User: The target is a bulb-type lectin domain-containing protein from Streptomyces: MHSDRMRITMRAGGDLVISDENGTVRWSSGTTGQNNYATFKADGELVVRSAYQHTLWSSRTGGHTGAKLVIQNDGNVTILSSGDQTLWAAGTQH

The starting design is an 88-residue minibinder: LPNFYGFQVGDDPEYHVEVELELRRDGTLRVRYFLVVRGRRLPLRTAFLRRNESIEIRVGRYLVTVYVDSNGAAVLVFKELTEEELLQ

In silico complex, binder last:
């Protein structure tokens, strides 16, 4: 059995990170700013935005109604279409 | 290993829902919904899901579904209802 859990957090410095259970950062949006937030939009796009709603990072997966944000047991984080096609992956499996 | 993941649902930073997901060691998923109003986070609902269980909440035009699939993955699906769907 693997303990391949991941955490998705917004750091105080405005970086959205995916960390493993040991605290190792495995993926980062590369964003900075106070009060940044992450939103998963109804069209399947994951974005990081500033407090003034400027888009700082995007998964570029918009236009996919019914898309799913999936946190997998292997530690990967993916966005799938409603038909289960992979639209984006963090690549954080291990 | 308890982890949680908070996502903003809705684009208005002063009025939206946050969804917090915590995958617990026993294989259950704790789902917490919050209403955020002018910087205050107010709890709306808490649920605990096992494999193949789901919960859905509607907040205005937003429909937010969370489930645990047969492999134990936590899945978040977010839908914005059309005007047509709101009238139904």
């Amino acid at each position: 059995m693997h303990s391949d859990r991941m955490r998705i957090t917004m750091r105080a410095g405005g970086d959205l990170v995916i960390s493993d259970e040991n605290g190792t950062v495995r993926w980062s949006s590369g964003t900075t700013g106070q009060n940044n937030y992450a939103t998963f939009k109804a069209d399947g796009e994951l974005v990081v935005r500033s407090a003034y709603q400027h888009t700082l990072w995007s998964s570029r997966t918009g236009g996919h109604t019914g898309a799913k944000l999936v946190i997998q047991n292997d530690g990967n984080v993916t966005i799938l279409s409603s038909g289960d096609q992979t639209l984006w992956a963090a690549g954080t499996q291990h | 290993l308890p982890n949680f993941y908070g996502f903003q649902v809705g684009d208005d930073p002063e009025y939206h829902v946050e969804v917090e997901l915590e995958l617990r060691r026993d294989g259950t998923l704790r789902v917490r919904y919050f209403l955020v109003v002018r910087g205050r986070r107010l709890p709306l609902r808490t649920a605990f899901l096992r494999r193949n269980e789901s919960i859905e909440i509607r907040v205005g035009r937003y429909l937010v579904t969370v489930y645990v699939d047969s492999n134990g993955a936590a899945v978040l699906v977010f839908k914005e209802l059309t005007e047509e769907e709101l009238l139904q």

Where do they meet?

Advisor: All structures and binding effects here are computed predictions, not measurements. Binder strand 1 pairs with the backbone of target A38, and strand 7 with target L69 and I71. Strand 2 touches target R5 and I71. I mark target residues as such; all others are the binder's.

User: The first round combines L1D and D69N. What happens?

Advisor: Neither L1, at the N-terminus, nor D69, in strand 6, has a steady target contact. The pair scores far above the start and becomes the parent, the design that further substitutions build on. D1 grazes target R7, while N69 has no lasting partner. Elsewhere, N3 gains a backbone hydrogen bond with target A12, F4 meets target R11, and F7 reaches target A38. The substituted residues' own contacts do not explain so large a gain.

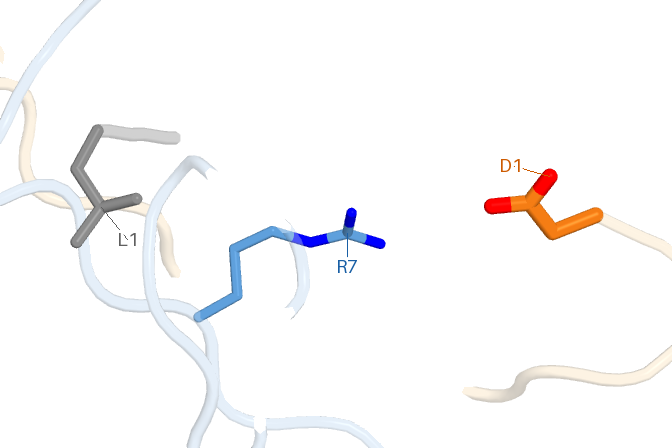
L1D near target R7, with the old binder laid onto the new pose, the old side chain gray, the new one orange and target residues blue. Dashes in these pictures mark polar contacts in a single prediction; a bond that most other predictions lack is treated as absent in the text.

User: What about Y5M?

Advisor: Loop residue Y5 lies against target M10 and hydrogen-bonds to its backbone. The predicted effect is strongly negative. M5 rests on target R7 instead, and the contacts just gained by N3, F4 and F7 disappear. The aromatic ring may hold this segment in register.

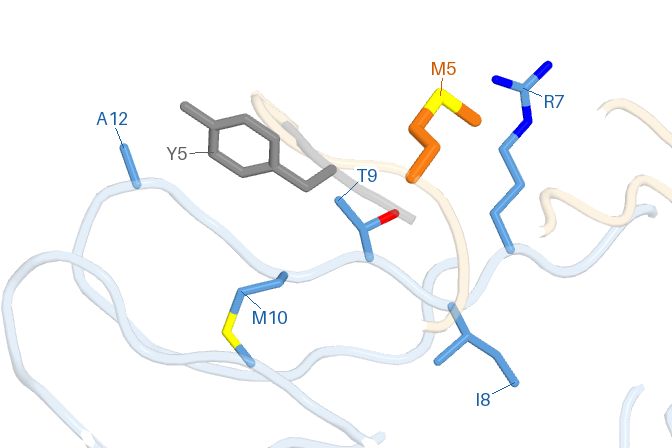
Y5M beside target R7, T9 and M10.

User: And its neighbor, F4M?

Advisor: F4, in the same loop, leans on target R11. The variant scores far below the parent. M4 only brushes target T9 and M10, the pose shifts, and strand 2 loses its salt bridge to target R7 and backbone bond to target I8. A flat ring probably suits the arginine better than a flexible chain does.

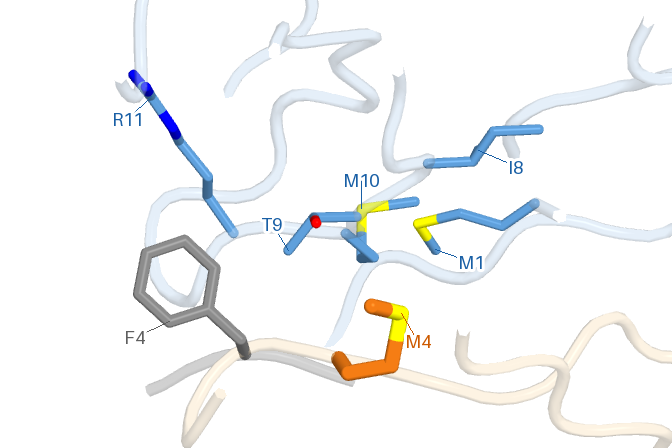
F4M with target T9, M10 and R11.

User: How does L23Y fare?

Advisor: L23, in strand 2, pairs with the backbone of target M6 and packs against target I71. Tyrosine is predicted to impair binding severely. It contacts target R5 instead, and the N-terminal loop loses contacts with target M10, R11 and A12. The ring may be too bulky for leucine's place.

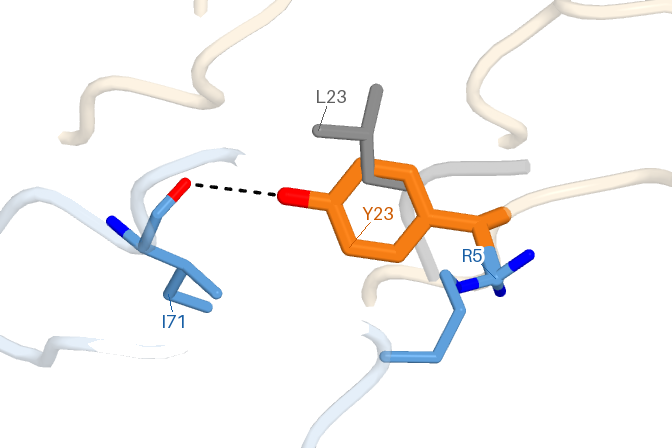
L23Y near target R5 and I71, with the old binder laid onto the new pose.

User: What do E20D and L76F do together?

Advisor: E20, in strand 2, lies against target R7 and T9 and forms a salt bridge with that arginine. L76, in strand 7, touches target F40 and pairs with target L69. The combination scores below the parent. D20 keeps the bridge without the packing, F76 adds packing against target L69, and N3 and F4 lose their contacts. This round alone cannot assign the blame.

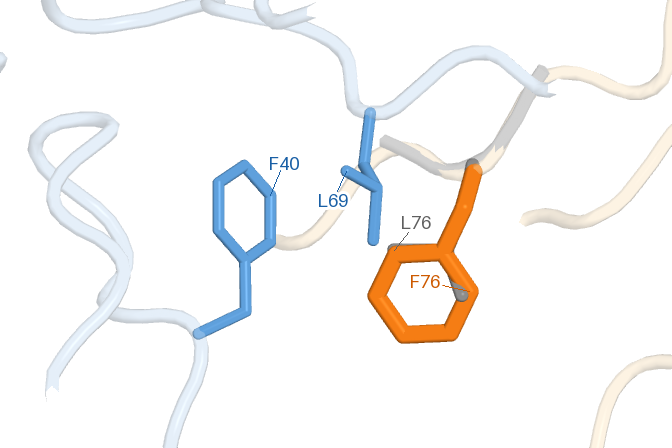
L76F beside target F40 and L69.

User: What does F7Y do?

Advisor: F7, in strand 1, sits among target I8, A38, F40 and L69. The predicted effect is large and negative. No reliable pose emerges, so the new contacts are unknown. Plausibly, a hydroxyl is costly to bury in such a nonpolar pocket.

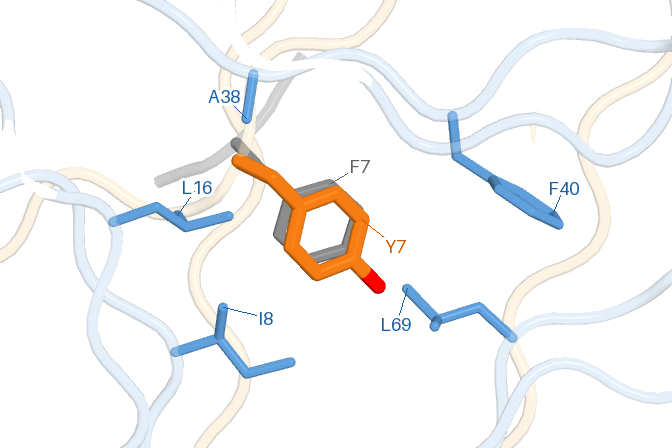
F7Y with target I8, A38, F40 and L69.

User: And E20D alone?

Advisor: The parent's E20 has its salt bridge to target R7 and packing against target R7 and T9. Shortening it is predicted to improve binding, and E20D joins the parent. D20 retains the bridge, although the packing goes, as do the N3 and F4 contacts. A shorter acid may lose less freedom on pairing, but the contacts do not clearly explain the gain. The result points to L76F as the liability in the earlier pair.

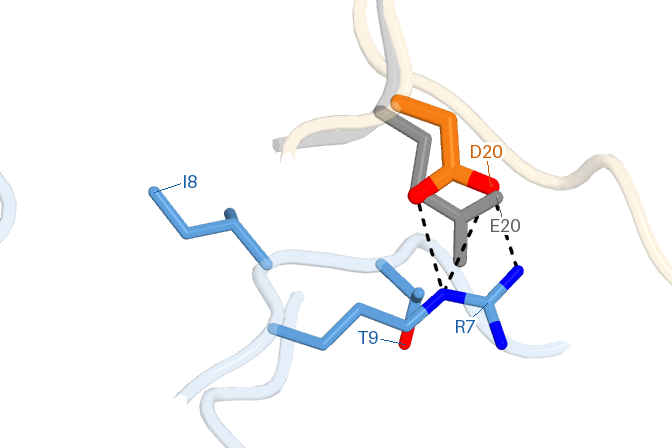
E20D beside target R7, I8 and T9.

User: How about F7L with A74F?

Advisor: F7 occupies its nonpolar pocket, and A74, in strand 7, pairs with the backbone of target I71. This design scores far below the parent. L7 touches target A38, T39 and F40 but no longer target I8 or L69, while F74 adds packing against target I71. G10, L21 and L23 lose backbone bonds. An underfilled pocket, crowding at position 74, or both could be responsible.

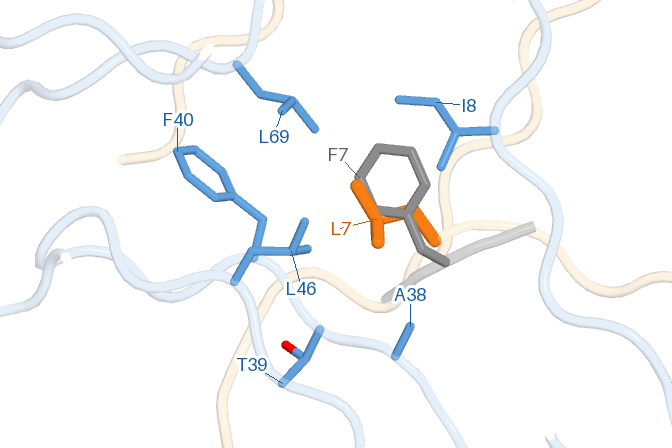
F7L among target I8, A38, T39, F40 and L69.

User: What if D1L and N69D restore those starting residues?

Advisor: Neither D1 nor N69 holds a steady target contact in this parent. The reversal has a negative predicted effect, so both stay. The restored residues make no steady contact either, but L21 loses its backbone bond to target I8 and F78 leaves target F40. The influence seems indirect, and neither position is isolated.

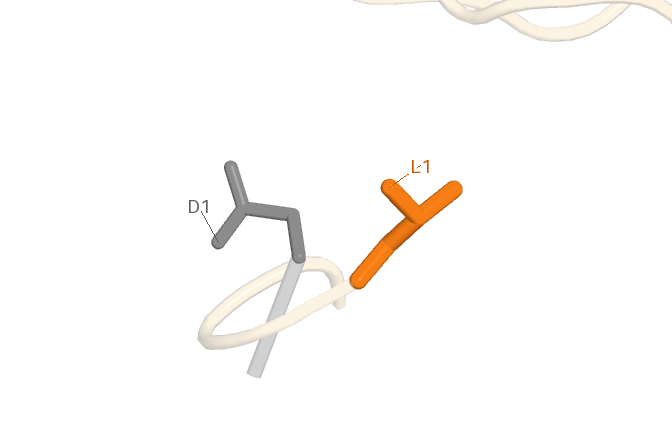
D1L, with no target residue close enough to be drawn.

User: What happens with D11W?

Advisor: Loop residue D11 rests against target K41 and forms a salt bridge with target R49. Tryptophan scores below the parent. It merely skims target T39, and a new bridge between R25 and target E21 does not make up the difference. This basic patch probably favors an acid over a large ring.

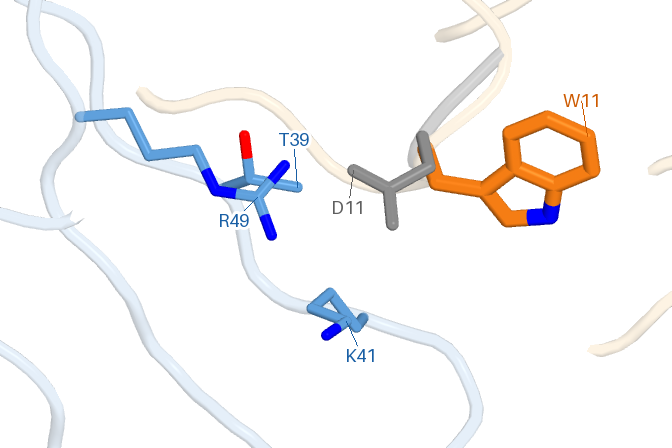
D11W near target T39, K41 and R49.

User: And F7T with R51L?

Advisor: F7 contacts target I8, A38, F40 and L69, while loop residue R51 has no steady partner on the target. The pair is predicted to impair binding. T7 reaches only target A38 and T39, and L51 gains no contact. Lost pocket packing is the likelier cause, though the substitutions are not separated.

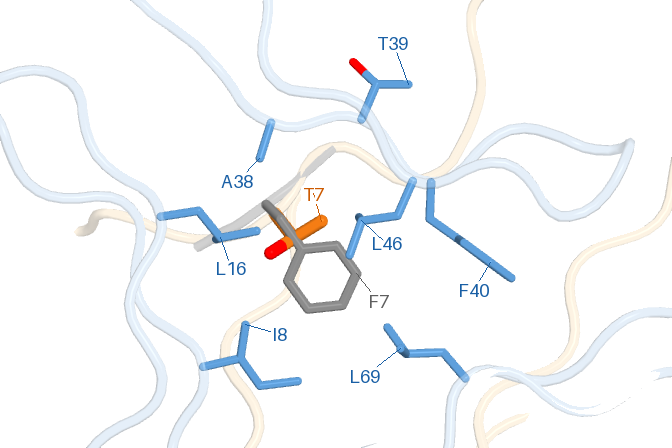
F7T with target I8, A38, T39, F40 and L69.

User: What comes of L21I and E80R?

Advisor: L21, in strand 2, pairs with the backbone of target I8, and E80, in strand 7, grazes target A42. The predicted effect is strongly negative. I21 packs against target I8 and I71 but lacks the backbone bond, and R80 has no stable contact. Branching near the backbone may disturb strand pairing, though the charge reversal could also matter.

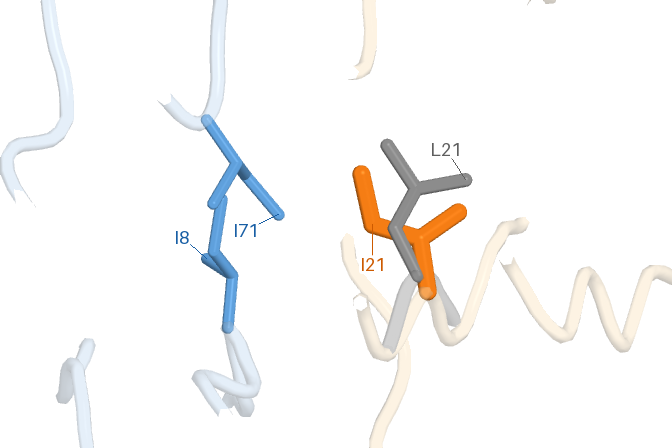
L21I beside target I8 and I71.

User: How does D20Q compare?

Advisor: D20 forms the salt bridge with target R7. Glutamine scores below it. Q20 only brushes target I8 and T9, and E22 stops packing against target R7. Losing the negative charge is the likely reason.

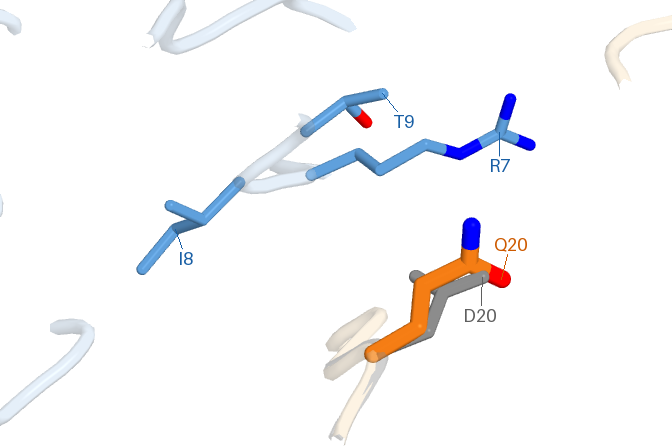
D20Q near target R7, I8 and T9.

User: What about D20E with L23R?

Advisor: D20 pairs with target R7, while L23 contacts target M6 and I71. Together the substitutions are predicted to impair binding greatly. R23 lies against target D4 and R5, forming a salt bridge with the aspartate, but E20 has no steady contact and G10 loses its backbone bond to target F40. Glutamate did reach target R7 in an earlier parent, which suggests that R23 pulls the strand out of place.

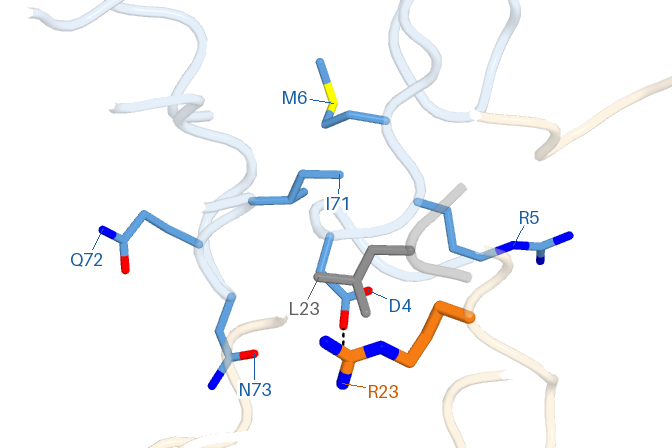
L23R with target D4, R5, M6 and I71.

User: What does A73N do?

Advisor: A73, in strand 7, lightly touches the target from V70 to N73. The variant scores above the parent and replaces it. Binder N73 packs against target Q72 and hydrogen-bonds to the backbone of target N73. Y5 also gains packing with target T9, while F78 leaves target F40. The amide probably helps by supplying a bond that alanine's methyl group cannot.

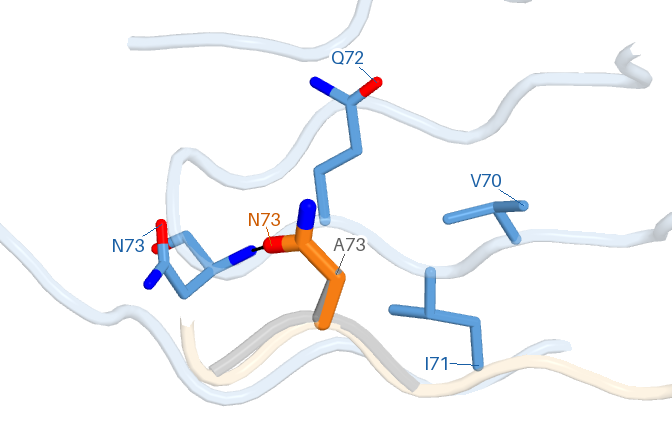
A73N beside target V70, I71, Q72 and N73.

User: And V9S with L23N?

Advisor: V9, in strand 1, grazes target F40, and L23 still holds target M6 and I71. The result falls far below the parent. Both new residues make only glancing contacts, and L21 loses its backbone bond to target I8. Extra hydrogen bonding to target T39 does not compensate. Removing leucine is a plausible cause, consistent with the other position 23 variants, but V9S may contribute.

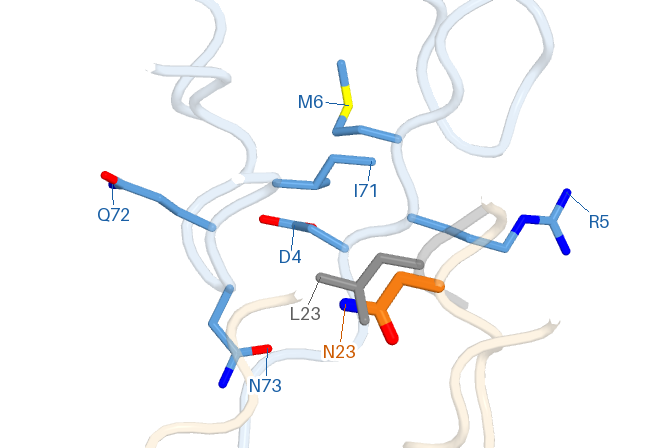
L23N near target D4, R5, M6 and N73.

User: How does Q8S fare?

Advisor: Q8, in strand 1, pairs with the backbone of target A38 and F40 and rests against target T39. The predicted effect is neutral, and the parent keeps Q8. Serine makes the same contacts, suggesting that the backbone does most of the work here.

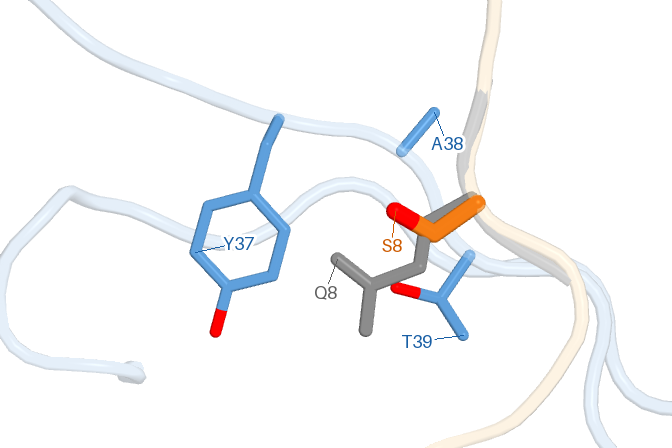
Q8S beside target Y37, A38 and T39.

User: What about R24P?

Advisor: R24, in strand 2, only skims target S3 and R5. Proline is predicted to impair binding. P24 brushes target D4 and R5, while L21 loses its bond to target I8 and E22 its packing against target R7. Proline's constrained backbone and missing amide hydrogen probably distort the strand.

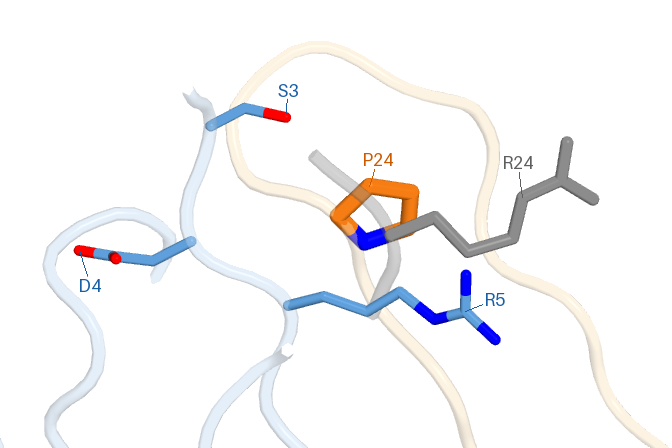
R24P with target S3, D4 and R5.

User: Which design is best overall?

Advisor: The one carrying L1D, E20D, D69N and A73N scores far above the start and has a confidently predicted interface: DPNFYGFQVGDDPEYHVEVDLELRRDGTLRVRYFLVVRGRRLPLRTAFLRRNESIEIRVGRYLVTVYVNSNGNAVLVFKELTEEELLQ

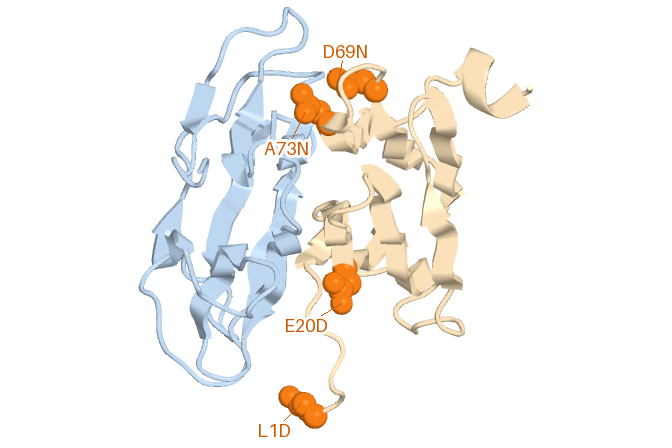
The whole final complex, with the target pale blue, the binder pale orange and side chains that differ from the start as orange spheres.

User: So what does this target want from a binder?

Advisor: The predictions favor backbone pairing along its strands. Y5, L21 and L23 pair with target M10, I8 and M6; Q8 and G10 with the target A38 to F40 stretch; and A74 and L76 with target I71 and L69.

Among side chains, they favor phenylalanine at 7 for the nonpolar pocket, leucine at 23 against target I71, and probably leucine at 21 and 76. Aromatics at 4 and 5 outscore methionine. At the polar positions, they favor aspartate at 11 and 20, facing target R49 and R7, and asparagine at 73. Position 8 tolerates serine, and D1 with N69 is preferred for unclear reasons.

They disfavor adding a hydroxyl at 7 and probably shrinking that residue, placing bulky or polar residues at 23, removing the acids at 11 and 20, and putting proline at 24. New side-chain contacts that come at the expense of backbone pairing repeatedly accompany weaker predicted binding.